Designing an antibody Fv against ISG20L2

The surface covered by the binder lay on the exonuclease domain of human ISG20L2 (UniProt Q9H9L3). It was built mostly of loops and stretches of helix, with aromatic, polar and positively charged side chains intermixed.

Target sequence: PRKMVAIDCEMVGTGPKGHVSSLARCSIVNYNGDVLYDEYILPPCHIVDYRTRWSGIRKQHMVNATPFKIARGQILKILTGKIVVGHAIHNDFKALQYFHPKSLTRDTSHIPPLNRKADCPENATMSLKHLTKKLLNRDIQVGKSGHSSVEDAQATMELYKLVEVEWEEHLARNPP

Starting Fv: VH: QVQLVQSGAEVKKPGASVKVSCKASGYTFTSYYMHWVRQAPGQGLEWVGWINPYSGDTFYAQKFRGRVTMTRDTSISTAYMELSRLRSDDTAVYYCARSGTYYYDSGPRFDPWGRGTLVTVSS VL: QAVLTQPPSVSGAPGQRVTISCTGSSSDIGLGYDVHWYQQLPGTAPKLLIYDNSNRPSGVPDRFSGSKSGTSASLAITGLQAEDEADYYCQSYDTSLEGWVFGGGTQLTVL

Predicted structure:
């Protein structure tokens, strides 16, 4: 049995007009929701848009943030060989410039049984906030100060646990 | 139809640089990674690196870091690979190849490939 | 040398079955990364033959099949034909190298 972790990242805008999403915070929790990693990360290029309303990232967070290359190495050591759970996790892996095996990846934005439990169409892409409210009776991402990647990673793990047995059996019969 | 058209053969002396181009057509250039793979005469395939045409981000195999630069011009859907301080063992056919960006949907398979650009490095 | 190990050559008579192995390690295939296969006919660029271990792109005959188990993958060719004479490469991703890796290639000869 492989160990399972959940990840959530916050991005800032870099590149022309701030349209490139670059990693500025990453949180990883274990199966029980304990925090294994939570760091602010300094992108290797100039930050054009902190996106603070969504990211929670402010200029002061970057002053002592871990440089991207170092943070990436630390994060990848945690993820390697584990089942990694995330929400729209493609964006997290893209920001990390990292390829995780499909067979070890779980994306709560693309699990039909989870949508079914939430009374949502099986193929709809539902927000983490929506699924968490519907299925866990919790409000996350509250207020104007931005998202908490720790809170979001913990919610993601709890959501996956609701369908874990069914979905793991499905993936065993239908390898990705 | 999806197509990758590469620039013509190059002959270079040791110490020089070469820049190979790869023009994409038949798909949205910025939605897929572009890879470069080389093949020395009579030898196997060796991955050089990738570029994300949307962001301009690159990643190079360790062997080539410091000597390779990958760029693109999105206005003409063209990717470039420049290799500097050429040596005779850089003589190879250099291929561009496209891959998807979704790690869990399609994986990083290479399809299609360009026809290759022969770079000959000789004194 | 090559991260993924393939036999340098295999051969078979027309109509027969051949298999080509691709052995990796715990940092690539063994970690769960997919294996892709490419066919390279003499004088041409590689062409995708099998992706995600066992899927065939449109236009590839069903006599080509792939599988993966543990740290190894296998390409099987049944009903061998003269035009199958080519070099075959497996490919995967390796986390310790942080890059795409190819096997050393297998030259298939049709007798």
């Amino acid at each position: 049995p492989r160990k399972m972790v959940a990840i959530d990242c916050e991005m800032v805008g870099t590149g022309p007009k701030g349209h490139v999403s670059s990693l500025a915070r990453c949180s990883i929790v274990n199966y029980n929701g304990d925090v294994l990693y939570d760091e602010y990360i300094l992108p290797p290029c100039h930050i054009v848009d902190y996106r603070t309303r969504w990211s929670g990232i402010r200029k002061q967070h970057m002053v002592n943030a871990t440089p991207f290359k170092i943070a990436r190495g630390q994060i990848l050591k945690i993820l390697t060989g584990k089942i990694v759970v995330g929400h729209a996790i493609h964006n997290d892996f893209k920001a990390l410039q990292y390829f995780h095996p499909k067979s070890l990846t779980r994306d709560t934005s693309h699990i039909p049984p989870l949508n079914r439990k939430a009374d949502c169409p099986e193929n709809a892409t539902m927000s983490l906030k929506h699924l968490t409210k519907k299925l866990l009776n919790r409000d996350i991402q509250v207020g104007k100060s931005g998202h908490s990647s720790v809170e979001d990673a913990q919610a993601t793990m709890e959501l996956y646990k609701l369908v874990e047995v069914e979905w793991e059996e499905h993936l065993a019969r239908n390898p990705p | 139809q999806v197509q990758l058209v590469q620039s013509g053969a190059e002959v270079k002396k040791p110490g020089a640089s070469v820049k190979v181009s790869c023009k994409a057509s038949g798909y949205t250039f910025t939605s897929y990674y572009m890879h470069w793979v080389r093949q020395a005469p009579g030898q196997g395939l060796e991955w050089v690196g990738w570029i994300n045409p949307y962001s301009g981000d690159t990643f190079y195999a360790q062997k080539f870091r410091g000597r390779v630069t990958m760029t693109r011009d999105t206005s003409i859907s063209t990717a470039y690979m420049e290799l500097s301080r050429l040596r005779s063992d850089d003589t190879a056919v250099y291929y561009c190849a496209r891959s998807g960006t979704y790690y869990y949907d399609s994986g990083p398979r290479f399809d299609p490939w360009g026809r290759g650009t022969l770079v000959t490095v000789s004194s | 040398q090559a991260v993924l190990t393939q036999p340098p050559s295999v051969s078979g008579a027309p109509g027969q079955r051949v298999t080509i192995s691709c052995t990796g390690s715990s940092s690539d295939i063994g970690l769960g990364y997919d294996v892709h296969w490419y066919q390279q006919l003499p004088g041409t660029a590689p062409k995708l033959l099998i992706y995600d271990n066992s899927n065939r792109p449109s236009g590839v005959p069903d006599r080509f099949s792939g599988s993966k188990s543990g740290t190894s993958a296998s390409l099987a060719i049944t009903g061998l034909q003269a035009e199958d004479e080519a070099d075959y490469y497996c490919q995967s991703y390796d986390t310790s190298l942080e890059g795409w890796v190819f096997g050393g290639g297998t030259q298939l000869t049709v007798l």

All structures and binding outcomes here were computed, and none was measured. Binder residues carry H: or L: for the heavy or light chain, and target residues have no prefix. Numbering is sequential along each chain. A script chose the mutations, applying each set to the best design so far, the incumbent.

1. The first variant carried L:L31M in CDR-L1 and L:T95S in CDR-L3. Neither old residue had assignable contacts, because the starting Fv could not be placed reliably on the target. With these mutations, predicted binding was just as poor. The conservative swaps left the placement uncertain, and the starting design remained the incumbent.

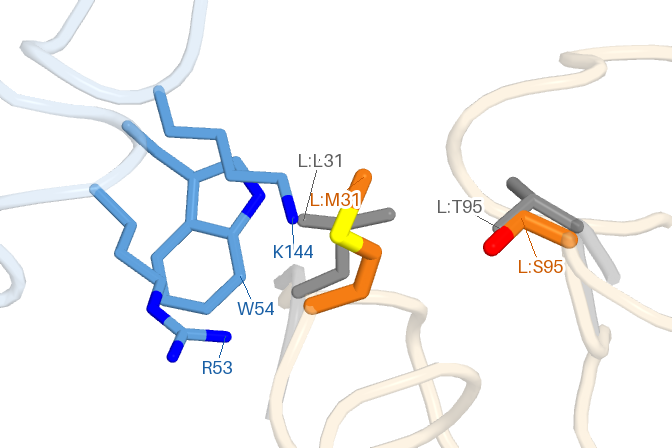
L:L31M and L:T95S near target Arg53, Trp54 and Lys144, with the old binder laid onto the new pose, old side chains gray, new ones orange and target residues blue. In every panel, a dashed line is a polar contact in that particular model; some don't hold up in repeat predictions, and the text doesn't count them.

2. H:S55T in CDR-H2 came with L:D34N in CDR-L1 and L:T95S, again at positions without known partners. Following these mutations, the Fv was predicted to bind as poorly as before. No dependable pose emerged, and nothing was kept.

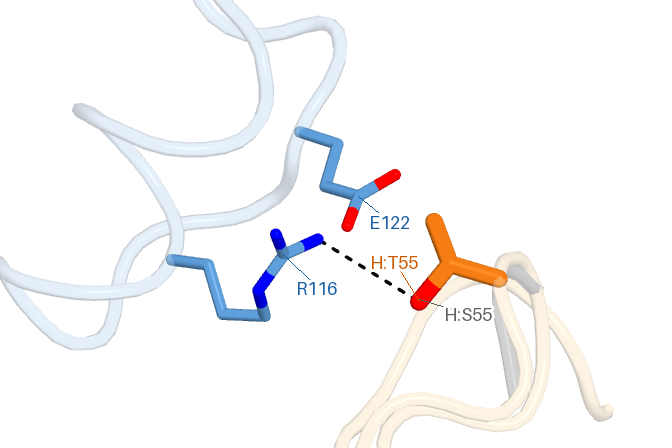
H:S55T near target Arg116 and Glu122, with the old binder laid onto the new pose.

3. H:S55T was paired with H:D57F, replacing two small polar CDR-H2 residues whose contacts were undefined. This variant was predicted to associate far more readily and became the incumbent. H:Thr55 rested against Cys45, while H:Phe57 lay on the helix bearing Phe68, Lys69 and Arg72. A nonpolar side chain plausibly suited that patch, since lysine and arginine offer hydrocarbon stems beneath their charged tips, but this variant could not separate the two mutations.

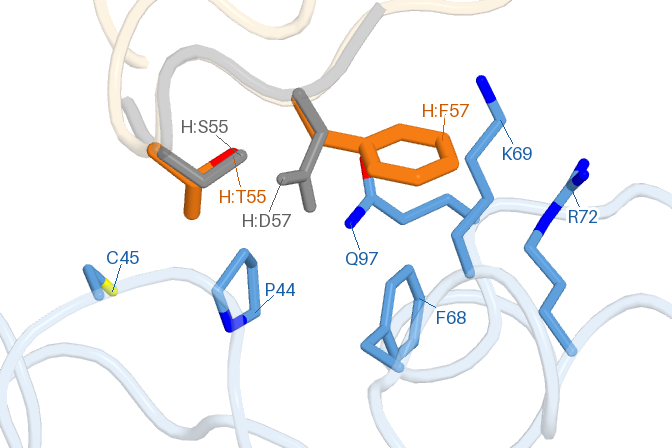
H:D57F and H:S55T near target Cys45, Phe68, Lys69 and Arg72, with the old binder laid onto the new pose.

4. H:F57D was combined with H:S31A in CDR-H1 and L:T95S. H:Phe57 had covered Phe68, Lys69 and Arg72, L:Thr95 had leaned on Thr80, and H:Ser31 had no lasting partner. For this variant, expected binding was weaker than the incumbent's, and it was dropped. H:Asp57 left the helix to hydrogen-bond with Gln97, L:Ser95 only grazed Thr80, and H:Thr55 lost Cys45. A new salt bridge from H:Asp105 to Lys94 apparently could not repay the lost packing.

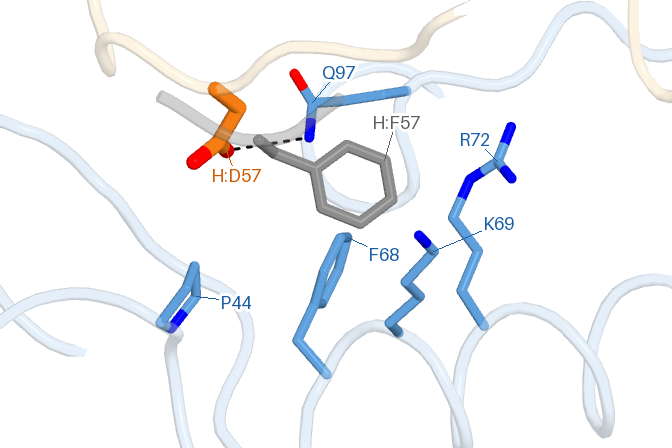
H:F57D near target Phe68, Lys69, Arg72 and Gln97.

5. H:N52S in CDR-H2 joined H:F57D and L:T95S. H:Asn52 had packed against Gln97 and hydrogen-bonded to it, while the other two residues met the helix and Thr80. Predicted affinity fell sharply, so the incumbent stayed. The shorter H:Ser52 held nothing steadily, H:Asp57 took up Gln97, and the pose shifted, costing CDR-H3 contacts with His90 and Asn91. The larger drop than in variant 4 suggested that the asparagine helped position the Fv.

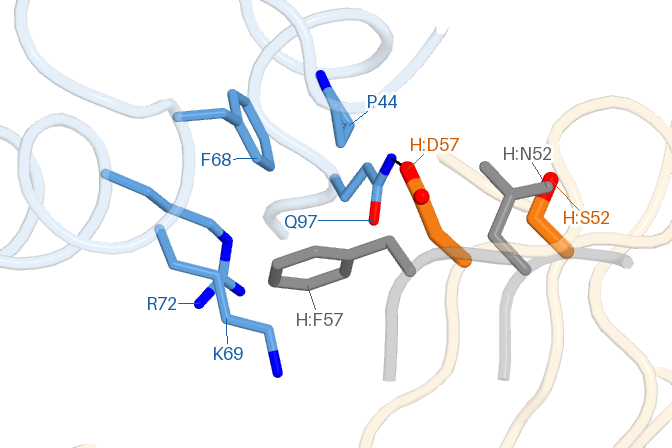
H:F57D and H:N52S near target Phe68, Lys69, Arg72 and Gln97.

6. H:F57D and L:T95S, at the positions facing the helix and Thr80, were next combined with L:S27D, at a CDR-L1 serine without a steady partner. Here modelled binding suffered, and the variant was discarded. L:Asp27 found no partner, and H:Asp57 again turned to Gln97, against which H:Asn52 stopped packing. The aspartate formed no salt bridge with Lys69 or Arg72, so their charge seemed a poor guide to what that patch preferred.

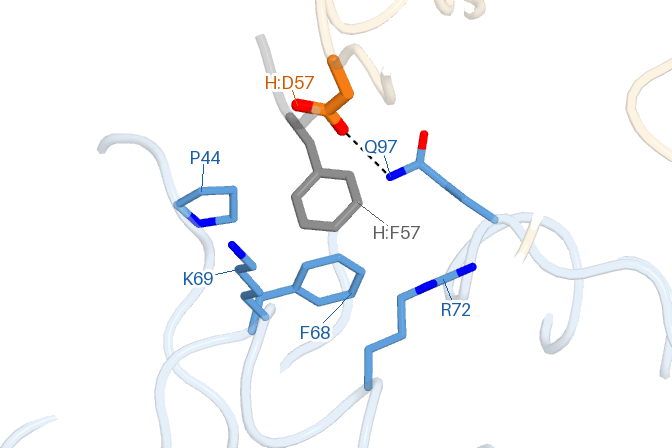
H:F57D near target Pro44, Phe68, Lys69, Arg72 and Gln97.

7. This variant carried H:S31A, H:T58E, L:D52E and L:T95S. H:Ser31 had been free, H:Thr58 had brushed Lys69, L:Asp52 in CDR-L2 had formed a salt bridge with Lys102, and L:Thr95 had met Thr80. With these mutations, the Fv was predicted to bind slightly more tightly, and all four were kept. L:Glu52 preserved the bridge with a longer side chain, H:Glu58 still only brushed Lys69, and the Thr80 contact faded. Elsewhere H:Phe59 gained packing on Lys69 and L:Tyr33 on Tyr98, perhaps explaining the small gain. Because H:S31A and L:T95S were tolerated here, H:F57D was the likeliest cause of the loss in variant 4.

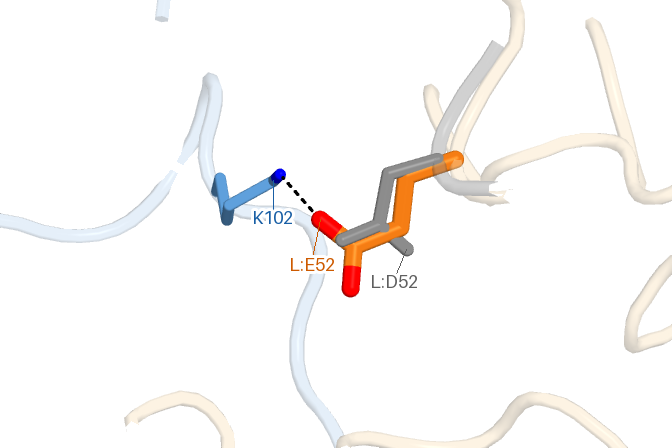
L:D52E beside target Lys102.

8. H:Y103V in CDR-H3 came with L:D34Q and L:E52D. H:Tyr103 had lain against His90, Phe99 and Lys102 and hydrogen-bonded to the His100 backbone, and both light-chain acids had formed salt bridges with Lys102. Following these mutations, the Fv was predicted to bind far more weakly, and none was retained. H:Val103 touched His90 and Phe93, but the backbone bond and both bridges were gone. Dismantling the cluster around Lys102 probably did the damage. The blame could not be divided, although L:Asp52 had managed that bridge earlier.

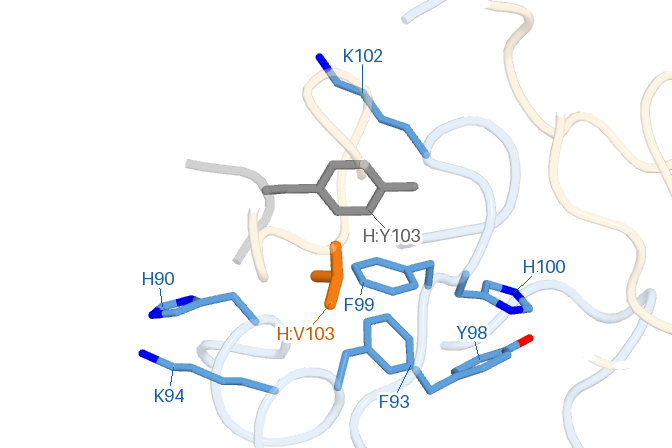
H:Y103V near target His90, Phe93, Phe99, His100 and Lys102.

9. H:Y33F removed the hydroxyl from a CDR-H1 ring resting on Gln97, and L:E98S removed a CDR-L3 acid paired with Lys77. The variant was predicted to associate less readily than the incumbent and was set aside. H:Phe33 reached Phe99 as well as Gln97, but L:Ser98 had no partner, and CDR-H2 lost packing on Pro16, Cys45 and Gln97. Either the missing salt bridge or the loosened loop could have been responsible.

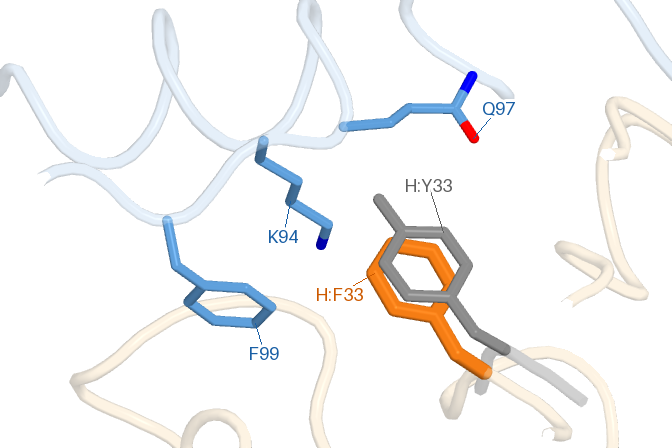
H:Y33F near target Lys94, Gln97 and Phe99.

10. H:Y33F was combined with H:F57L and L:D34E. H:Tyr33 had touched Gln97, H:Phe57 had spanned Phe68, Lys69, Arg72 and Gln97, and L:Asp34 had bridged to Lys102. Expected binding was slightly stronger, making this the incumbent. H:Phe33 added Phe99, H:Leu57 settled on Pro44 and Phe68, and L:Glu34 traded the bridge for a hydrogen bond to the Lys102 backbone. H:Tyr54 gained a hydrogen bond to Thr14 and packing on Cys45, and the H:Glu58 backbone bonded to Lys69. CDR-H2 may have seated better, though no single mutation could be credited. Position H:57 evidently did not require a ring.

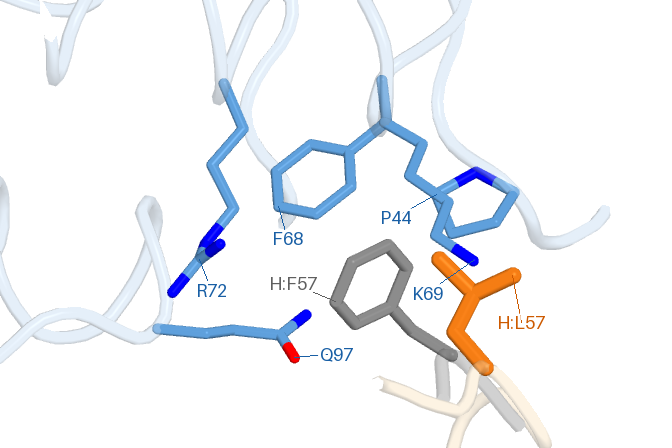
H:F57L near target Pro44, Phe68, Lys69 and Arg72.

11. H:A31S, L:D28N in CDR-L1 and L:N55E in CDR-L2 all altered residues without persistent target contacts. Computed affinity stayed about level, and the incumbent was retained. The new residues were equally unengaged, which probably explained why the charge changes mattered little, despite some rearranged packing at H:Tyr54 and H:Leu57.

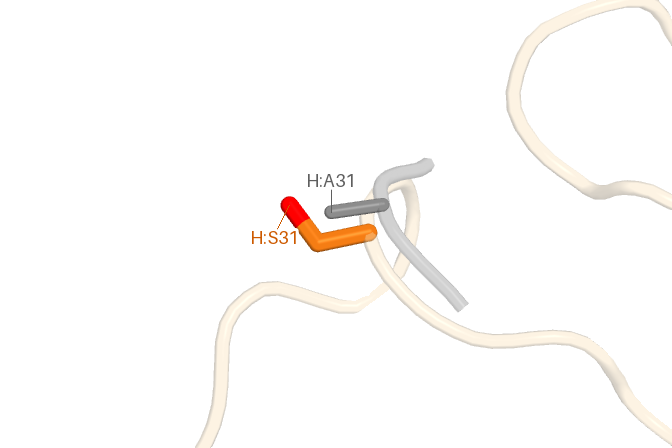
H:A31S, with no target residue close enough to draw.

12. H:A31S was paired with L:E98S. Neither old residue held the target steadily, since L:Glu98 no longer bridged to Lys77 in this incumbent. Predicted binding was essentially unaffected, and neither mutation was kept. Neither serine found a partner. Unlike in variant 9, there was no bridge to lose, which suggested that a mutation's cost depended on the design receiving it.

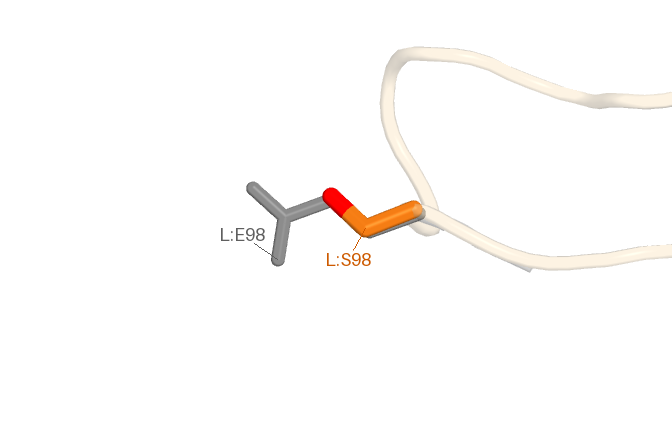
L:E98S, with no target residue close enough to draw.

13. L:G32Y alone replaced a CDR-L1 glycine that had skimmed Pro101 and Ser103. With this mutation, the Fv was predicted to bind far less tightly, and the incumbent stood. L:Tyr32 packed against Arg2, Pro101 and Leu104 and hydrogen-bonded to Arg2, with a backbone hydrogen bond to Ser103. Across the interface, however, CDR-H2 lost packing on Gly15, Pro44 and Cys45 as H:Leu57 took up Lys69 and Arg72. The bulky ring probably nudged the Fv out of its seat, outweighing the local gains.

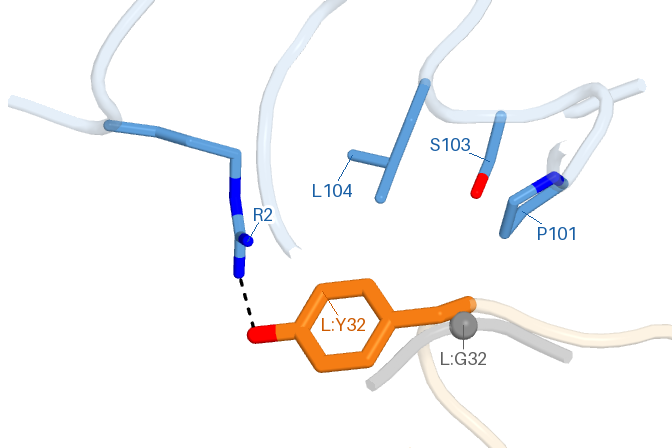
L:G32Y near target Arg2, Pro101, Ser103 and Leu104.

14. H:A31S and L:N55E were joined by H:S106Q in CDR-H3, all at positions lacking a regular partner. Following these mutations, the Fv was predicted to bind about as strongly as before, and the incumbent was unchanged. None of the replacements engaged the target, the likely reason for their small effect.

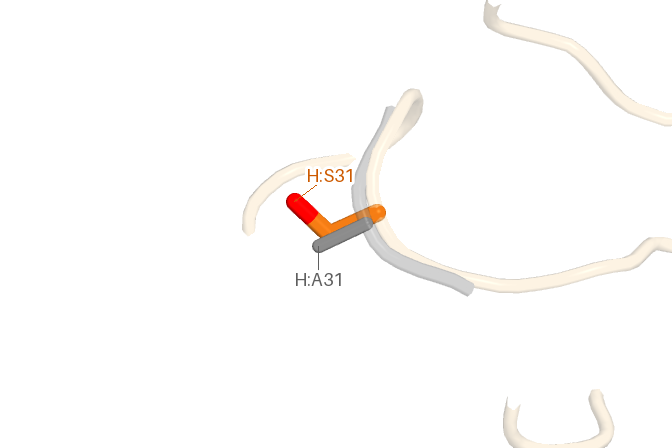
H:A31S, with no target residue near enough to be shown.

The best design overall was variant 10, which had a confidently modelled interface and was predicted to bind far better than the starting Fv. It carried H:S31A, H:Y33F, H:S55T, H:D57L, H:T58E, L:D34E, L:D52E and L:T95S.

Final Fv: VH: QVQLVQSGAEVKKPGASVKVSCKASGYTFTAYFMHWVRQAPGQGLEWVGWINPYTGLEFYAQKFRGRVTMTRDTSISTAYMELSRLRSDDTAVYYCARSGTYYYDSGPRFDPWGRGTLVTVSS VL: QAVLTQPPSVSGAPGQRVTISCTGSSSDIGLGYEVHWYQQLPGTAPKLLIYENSNRPSGVPDRFSGSKSGTSASLAITGLQAEDEADYYCQSYDSSLEGWVFGGGTQLTVL

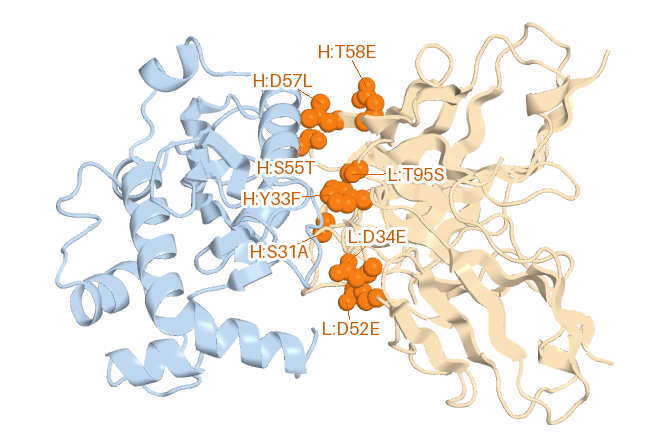
The final complex, with the target pale blue, the binder pale orange and side chains that differ from the start as orange spheres.

The predictions favored a CDR-H2 fitted closely to the target: nonpolar leucine or phenylalanine at H:57 against Phe68, compact H:Thr55 on Pro44 and Cys45, H:Tyr54 hydrogen-bonded to Thr14 and the Gly15 backbone, and the amide of H:Asn52 on Gln97. Beside these, H:Phe59 covered Lys69 and Arg72. Along the stretch from His90 to Lys102, the favored design placed aromatic rings at H:33, H:102, H:103, H:104 and L:33, with acids at L:34 and L:52 facing Lys102.

The predictions disfavored aspartate at H:57 and a bulky tyrosine in place of L:Gly32, as well as variants that shortened H:Asn52 or stripped the tyrosine and salt bridges from Lys102. The swaps tried at uncontacted positions such as H:31, H:106, L:28 and L:55 made little predicted difference.